Antibody variants against a winged helix DNA-binding protein

The target is a winged helix DNA-binding protein from Actinomycetes, possibly a single domain of it. The site is a mostly helical surface where arginine-rich patches accompany a small hydrophobic area, and the binder is an antibody Fv. All structures and effects on binding described here are computed predictions, not laboratory measurements.

Target sequence: MDDFPSALMVLHRELRGIYAATARRFGLTAQQVELLCLLGGRSPSLGELAAMLGCDKTNITGMVDRLERRELLSRAVDRNDRRVARLSLTAEGKVLSGQLRAAFVEAVAERWGPLDAADIAVVARLATSKSALSEQGDGRQAR

Starting design: VH: EVTLKESGPALVKPTQTLTLTCTFSGFLVEDAVGGVGWIRQPPGKALEWLANIDDEDDKTYNPSLKNRLTISKDTSKNQVVLTMTNMDPVDTATYYCARIMFKSFAVWGQGTMVTVSS VL: DIQMTQSPSSLSASVGDRVTITCLASEDIKGELAWYQQKPGKAPKLLIYAASYLYSGVPSRFSGSGSGTDYTLTISSLQPEDFATYYCQQYAEDPWTFGGGTKVEIK

The two are predicted to dock like this:
């Protein structure tokens, strides 16, 4: 790779491929796999979930409807705002989410294991750092 | 509990058209995301996939039987229907419908035996 | 079409035995494989999907493994209710195809 943005694009393609392969094994879409893994023990609103997945609320509603019909997640009215639906995994959704996370860990290990601890540390730092542009726009200090 | 039940004739003459229905109980057929499939098993032999239909009405057929098979949903009766034309004695089998989950046949009906003979 | 070859076609075993059944695909199926149990006169039941993941309610003595073309179902300690015929099935490509089955009989 000649530069950092190009390396990121390759890593993104690799991860997208892992999500797609996992989705095929489990008879799901790649976005459904990501959704089920992100939910875990959380109970986000539809808006919060759309933001986490980087897609609009209409797309999330359709995906959630299909997963609810498969009895993998459920919705409940928010305790503090009756107009807000909160999403959570069912018992069977929790089992599936655990299986999906295990399959993802396996696929990552197969593709990149073993990694040098220094390389892991760099990736971990980048994954947790804040965008300088986002910090500037929010009035927060990036450093 | 979710159950599926196959129904149709036990005896069919060669060249006739077989129509089988799969009736859902405890679940609406339009809610079967991942879909419903049909599988057959000749006496003492292995399982053979026939056709799938999903909740968006996308249909797939076993290519070796494609010109003989039609799969459809009847949501008003909560059923999936399989039609197989030009029956032959080699088509004698137990026919199963099954709910597809994870691209696997997760919940099966009890099966219905169809004999093709004069 | 992807052909699935199971071996052995039958085996005899005693309660408590470790039983291993193999399934060979004619081409790489990338872990898109299921295992079923069928008792005489009954419909099949799903045991394992995605090669190695137990379906809901399946006892932990059942396990699946393998990758590429070679897959294995293992019963770690055979129980009386496990005497049945077992089938693998690939769902990597249409048509979905089953193995020929492996009959597990009491010794």
């Amino acid at each position: 790779m000649d530069d950092f943005p190009s390396a990121l694009m390759v890593l993104h393609r690799e991860l997208r491929g892992i999500y797609a392969a996992t989705a095929r094994r489990f008879g799901l879409t790649a976005q459904q796999v990501e959704l089920l893994c992100l939910l875990g023990g959380r109970s986000p609103s539809l808006g919060e979930l759309a933001a986490m997945l980087g897609c609009d609320k209409t797309n999330i509603t359709g995906m959630v409807d299909r997963l609810e019909r498969r009895e993998l997640l459920s919705r409940a009215v928010d305790r503090n705002d009756r107009r807000v639906a909160r999403l959570s995994l069912t018992a069977e959704g929790k089992v599936l989410s655990g299986q999906l996370r295990a399959a993802f860990v396996e696929a990552v290990a197969e593709r990149w294991g073993p990694l040098d601890a220094a390389d892991i540390a760099v990736v971990a730092r980048l994954a947790t750092s804040k965008s300088a542009l986002s910090e500037q726009g929010d009035g927060r200090q990036a450093r | 509990e979710v159950t599926l039940k196959e129904s149709g004739p036990a005896l069919v003459k060669p060249t006739q058209t077989l129509t089988l229905t799969c009736t859902f109980s405890g679940f609406l057929v339009e809610d079967a995301v991942g879909g419903v499939g049909w599988i057959r098993q000749p006496p003492g032999k292995a399982l053979e996939w026939l056709a799938n239909i999903d909740d968006e009405d996308d249909k797939t057929y076993n290519p070796s039987l494609k010109n003989r098979l039609t799969i459809s949903k009847d949501t008003s009766k909560n059923q999936v229907v399989l039609t197989m034309t030009n029956m032959d004695p080699v088509d004698t089998a137990t026919y199963y419908c099954a709910r597809i989950m994870f691209k696997s046949f997760a919940v099966w009906g009890q099966g219905t035996m169809v004999t093709v003979s004069s | 079409d992807i052909q699935m070859t199971q071996s052995p076609s039958s085996l005899s075993a005693s309660v408590g035995d470790r039983v291993t059944i193999t399934c060979l695909a004619s081409e790489d199926i990338k872990g898109e494989l299921a295992w079923y149990q069928q008792k005489p006169g009954k419909a099949p039941k799903l045991l394992i999907y995605a090669a190695s993941y137990l379906y809901s309610g399946v006892p932990s003595r059942f396990s699946g493994s393998g990758s590429g073309t070679d897959y294995t179902l293992t019963i770690s300690s055979l129980q009386p209710e496990d005497f049945a015929t077992y089938y693998c099935q690939q769902y990597a490509e249409d048509p979905w195809t089953f193995g020929g089955g492996t009959k597990v009989e009491i010794k």

Residues are numbered sequentially along each chain, not by an antibody scheme. Each variant is compared with the baseline, the best design so far, which at first is the starting design.

1. Heavy-chain D55S replaces a CDR-H2 aspartate that forms salt bridges with target Arg66 and Arg69. The edit is predicted to be severely damaging and is dropped. No reliable pose emerges, but a likely reason is that neutral serine cannot balance the neighboring positive charges as a carboxylate does.

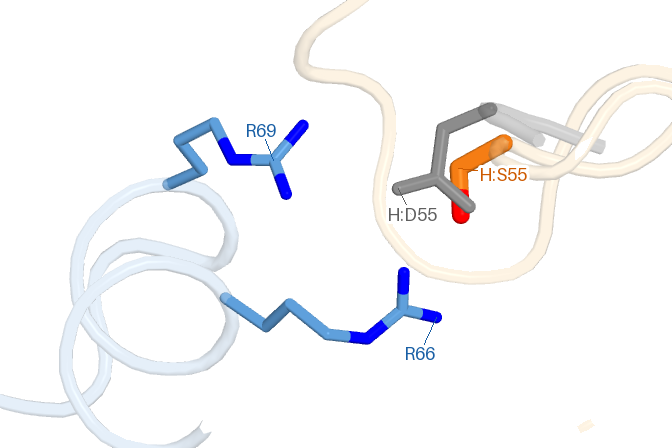
Heavy-chain D55S is laid onto the baseline pose, with the old side chain gray, the new one orange, and target Arg66 and Arg69 blue. The close-ups each come from a single predicted structure, whose polar contacts are dashed; a bond that most other predictions lack is treated as absent in the text.

2. Heavy-chain E56I/light-chain S56G changes a CDR-H2 glutamate paired with target Arg66 and a CDR-L2 serine that grazes target Glu92. Together they are predicted to be highly damaging, so the baseline stands. The antibody cannot be placed with confidence. Hydrophobic isoleucine may suit this polar spot poorly, or glycine may loosen its loop; the effects cannot be separated.

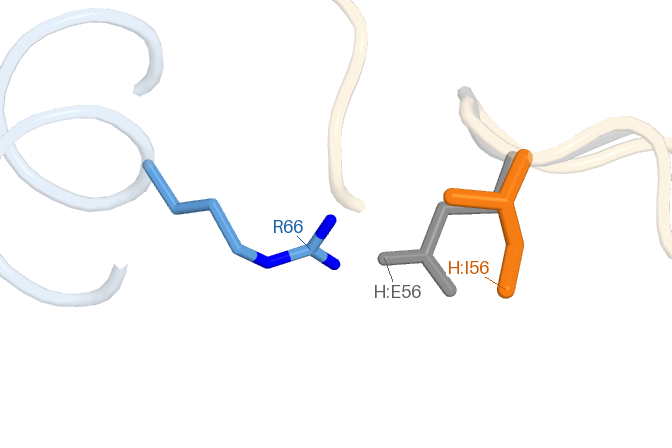
Heavy-chain E56I is overlaid on the baseline pose beside target Arg66.

3. Light-chain E32Y alters a CDR-L1 glutamate that lies against target Arg24 and Arg25 and forms a salt bridge with the former. Tyrosine is predicted to be very damaging here and is not kept. With no dependable pose, the cause can only be inferred: a broad, rigid ring may not fit where a flexible side chain runs beside the arginines.

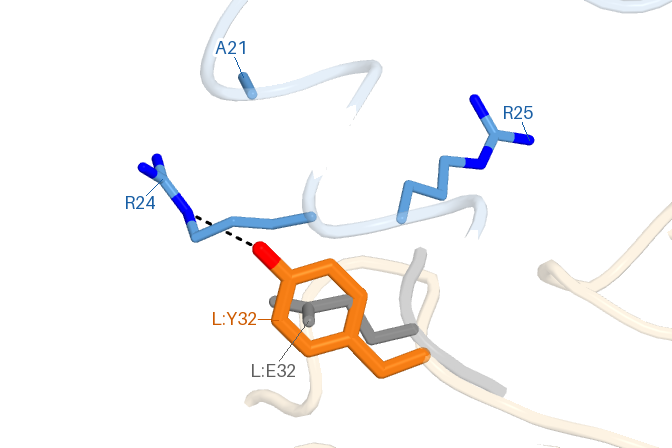
Light-chain E32Y is shown with target Ala21, Arg24 and Arg25.

4. Heavy-chain E56W/light-chain Y49Q replaces the glutamate paired with target Arg66 and a framework tyrosine that touches target Phe26 and hydrogen-bonds to target Gln99. This variant is predicted to be severely damaging and is discarded. Its contacts are uncertain. Glutamine may give up useful aromatic packing, tryptophan may be too bulky and hydrophobic for its position, or both.

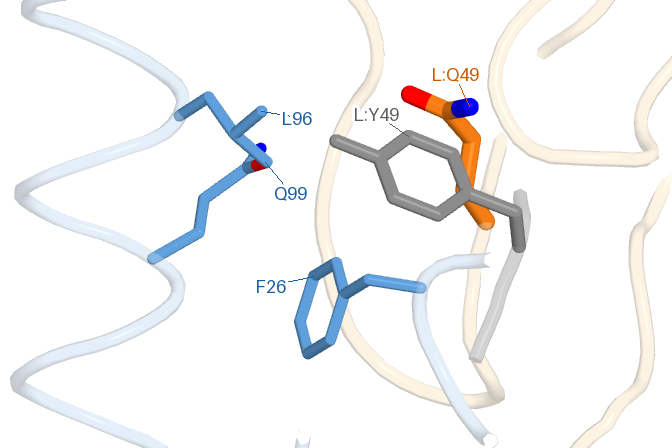
Light-chain Y49Q appears with target Phe26, Leu96 and Gln99.

5. Heavy-chain D31G/light-chain Y53E changes a CDR-H1 aspartate resting on target Arg69 and a CDR-L2 tyrosine nestled against target Phe26, Gln99 and Ala103. The tyrosine also hydrogen-bonds to that alanine's backbone. The pair is predicted to be strongly damaging, and neither edit stays. No trustworthy pose results. A charge in place of a ring probably suits this partly hydrophobic patch badly, though the flexibility of glycine could contribute.

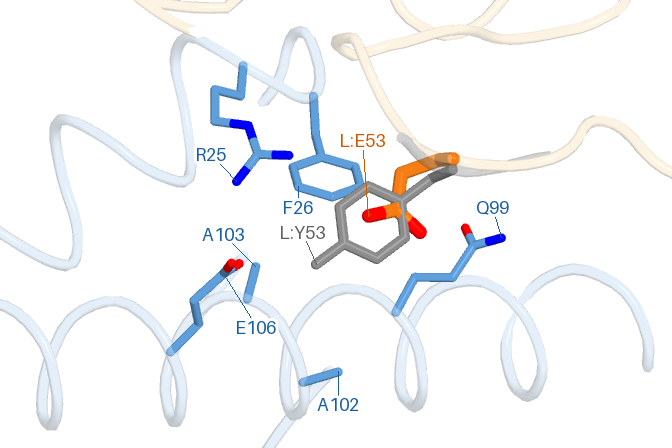
Light-chain Y53E is drawn among target residues including Phe26, Gln99 and Ala103.

6. Heavy-chain T60S/light-chain E32M edits a CDR-H2 threonine with no consistent target contact and the glutamate beside target Arg24 and Arg25. The combination is predicted to be tolerated, with no clear gain, so the baseline is unchanged. Serine remains out of steady contact, while methionine lies along both arginines without a salt bridge. Set beside variant 3, this suggests that a slender, flexible shape matters more than charge at light-chain position 32.

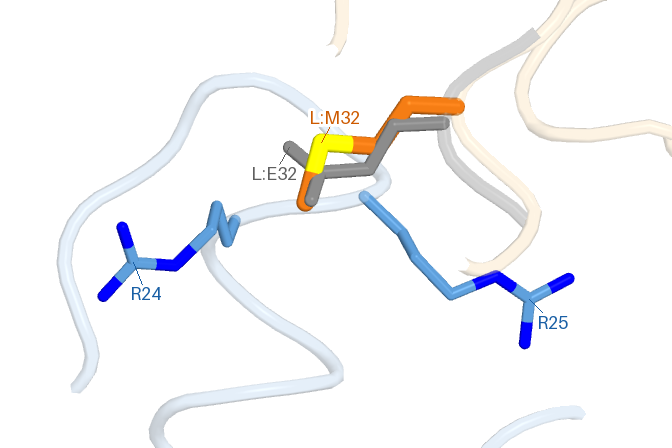
Light-chain E32M is shown beside target Arg24 and Arg25.

7. Heavy-chain E30S shortens a CDR-H1 residue whose backbone hydrogen-bonds to target Arg69. The edit is predicted to be tolerated but neutral, and is not adopted. Serine makes the same bond, probably because a main-chain contact depends little on the attached side chain.

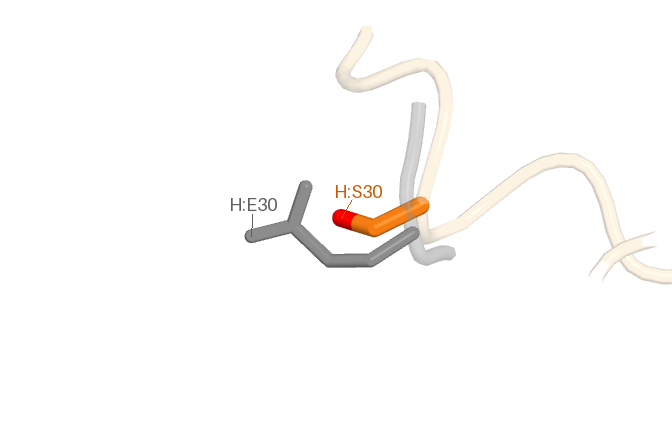
Heavy-chain E30S is shown with no target residue near enough to draw.

8. Light-chain L54N/Y91R involves two loops. The CDR-L2 leucine hydrogen-bonds through its backbone to target Gln99, while the CDR-L3 tyrosine leans on target Arg25 and hydrogen-bonds to its backbone. Replacing both is predicted to be highly damaging, and the baseline holds. The pose becomes unreliable. The new arginine may repel target Arg25, although asparagine could also disturb CDR-L2.

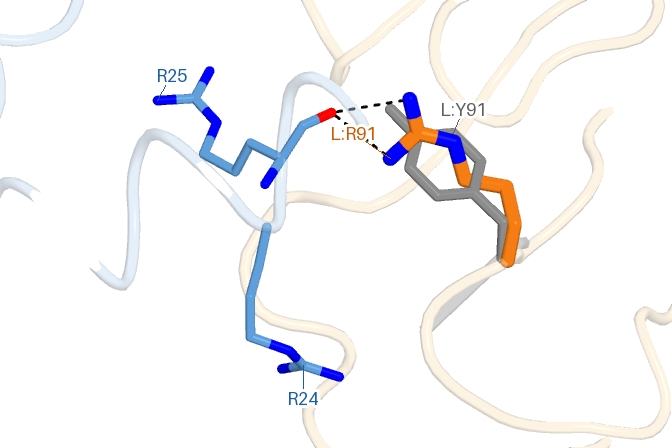
Light-chain Y91R appears with target Arg24 and Arg25.

9. Light-chain G31K adds a side chain to a CDR-L1 glycine that only brushes target Arg25. This edit is predicted to be advantageous and enters the baseline. Lysine extends along target Arg25 and forms a salt bridge with target Glu106. The added packing and charge pairing apparently outweigh the cost of bringing two positive groups close together.

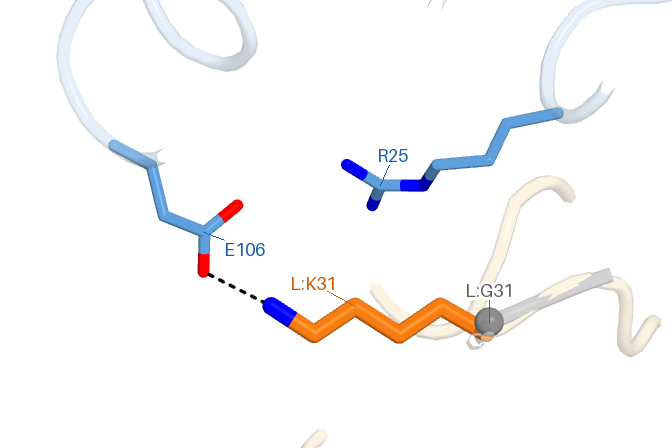
Light-chain G31K is drawn with target Arg25 and Glu106.

10. Heavy-chain G34E/F102Y changes a CDR-H1 glycine that has no stable target contact and a CDR-H3 phenylalanine resting on target Leu96. The pair is predicted to be advantageous, and both edits are carried forward. Glutamate lies against target Arg70 and forms a salt bridge with it. Tyrosine keeps the leucine contact and adds a hydrogen bond to target Glu92, while heavy-chain Val33 loses touch with target Arg66. Either new polar interaction could explain the gain.

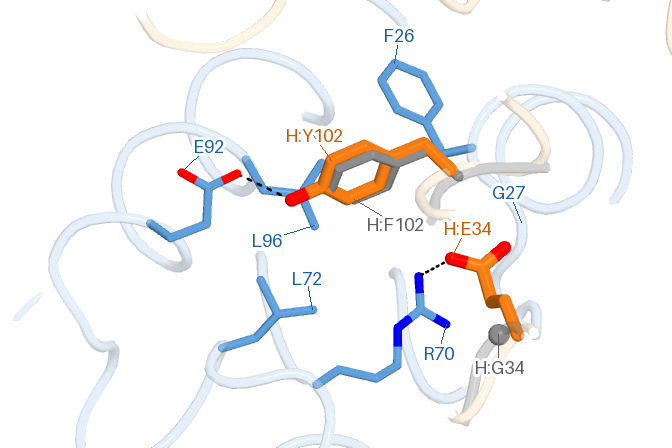
Heavy-chain G34E/F102Y is shown with target residues including Arg70, Glu92 and Leu96.

11. Heavy-chain D31Q/light-chain Y53W replaces an aspartate that now only skims target Arg69 and the tyrosine against target Phe26, Gln99 and Ala103. The result is predicted to be severely damaging and is set aside. Glutamine still skims the arginine. Tryptophan contacts target Phe26, Gln99 and Ala102 but loses both packing and hydrogen bonding with target Ala103. The backbone bond from heavy-chain Glu30 to target Arg69 also disappears. The larger ring may shift the interface, or glutamine may unsettle CDR-H1.

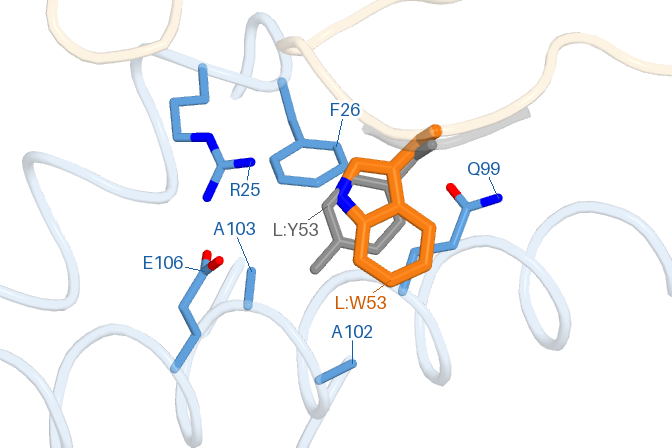
Light-chain Y53W appears among target residues including Phe26, Gln99, Ala102 and Ala103.

12. Heavy-chain E56R reverses the charge of the glutamate paired with target Arg66. The reversal is predicted to be tolerated, leaving the variant level with the baseline, which keeps glutamate. The new arginine packs against target Arg66 despite their like charges. The salt bridge therefore seems dispensable in this baseline, perhaps because a long polar side chain can compensate through packing.

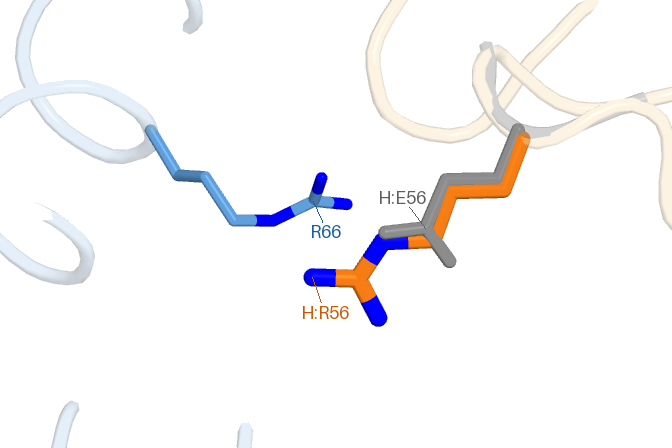
Heavy-chain E56R is drawn next to target Arg66.

13. Heavy-chain M101K/light-chain Y53F replaces a CDR-H3 methionine with no lasting target contact and removes the hydroxyl from the tyrosine hydrogen-bonded to target Ala103. This variant is predicted to be advantageous and becomes the baseline. Lysine forms a salt bridge with target Glu92. Phenylalanine gives up the hydrogen bond but touches target Ala102 as well as Phe26, Gln99 and Ala103. The gain may come from the charge pair, a better-seated ring, or both.

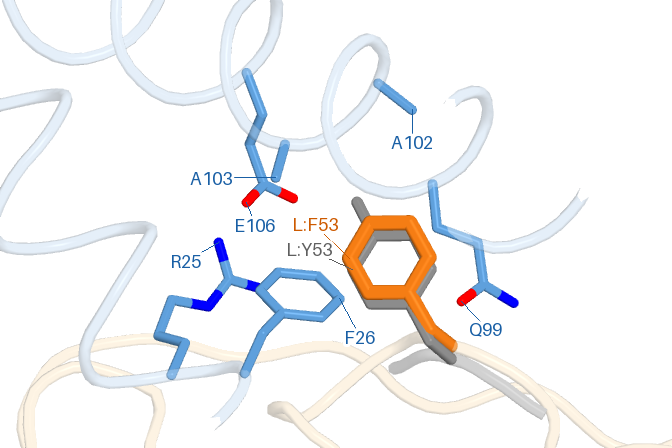
Light-chain Y53F is shown with target residues including Phe26, Gln99, Ala102 and Ala103.

14. Heavy-chain D54N/light-chain K30E alters a CDR-H2 aspartate without regular target contact and a CDR-L1 lysine at the fringe of target Arg24 and Arg25. The pair is predicted to be tolerated, making little difference, and is not retained. Asparagine gains no steady contact, while glutamate forms a salt bridge with target Arg24. The contacts do not explain why that bridge brings no benefit.

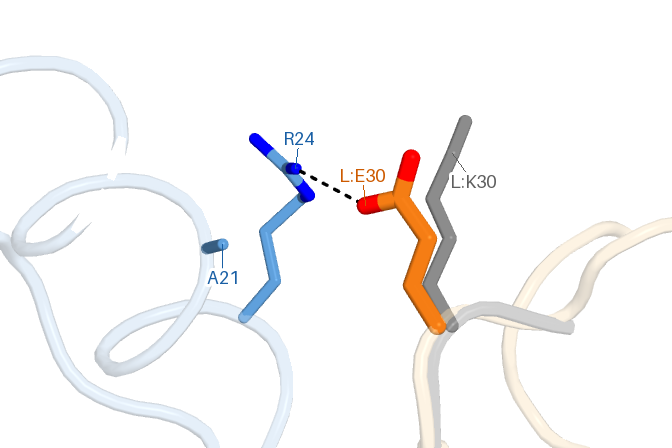
Light-chain K30E appears with target Ala21 and Arg24.

The best design overall is variant 13, which carries heavy-chain G34E/M101K/F102Y and light-chain G31K/Y53F. Its interface is modelled with confidence, and it is predicted to be a large improvement on the start.

Final design: VH: EVTLKESGPALVKPTQTLTLTCTFSGFLVEDAVEGVGWIRQPPGKALEWLANIDDEDDKTYNPSLKNRLTISKDTSKNQVVLTMTNMDPVDTATYYCARIKYKSFAVWGQGTMVTVSS VL: DIQMTQSPSSLSASVGDRVTITCLASEDIKKELAWYQQKPGKAPKLLIYAASFLYSGVPSRFSGSGSGTDYTLTISSLQPEDFATYYCQQYAEDPWTFGGGTKVEIK

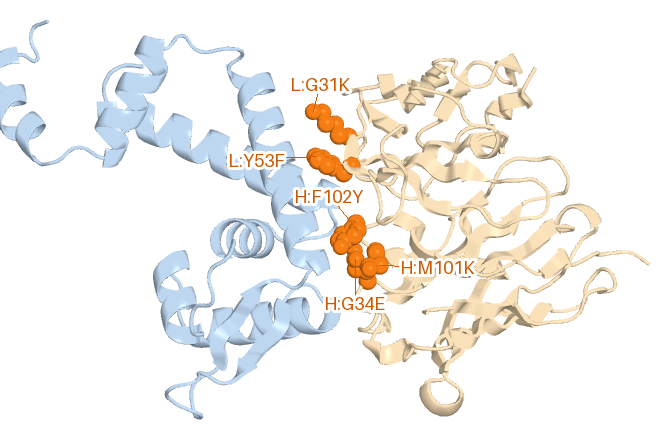
The final complex shows the target in pale blue and the binder in pale orange, with side chains that differ from the start as orange spheres.

On the heavy chain, the predictions favor acidic side chains facing the target's arginines: Asp55 against target Arg66 and Arg69, and Glu34 against target Arg70. They also favor a positive charge and a hydroxyl-bearing ring, heavy-chain Lys101 and Tyr102, around target Glu92, with the ring covering target Leu96. The edits at heavy-chain positions 34, 101 and 102 each came with a partner, so their individual worth is uncertain.

On the light chain, the predictions favor Lys31, which reaches target Glu106 and Glu110 in the final model, and a flexible glutamate or methionine at position 32. Aromatic rings supply much of the packing, with light-chain Tyr49 and Phe53 around target Phe26 and light-chain Tyr91 on target Arg25.

The clearest things to avoid are serine at heavy-chain position 55 and tyrosine at light-chain position 32. Paired edits also caution against hydrophobic residues at heavy-chain position 56, glutamate or tryptophan at light-chain position 53, and loss of the rings at light-chain positions 49 and 91. Each salt bridge needs judging separately, since in these predictions some appear essential while others come and go with little effect.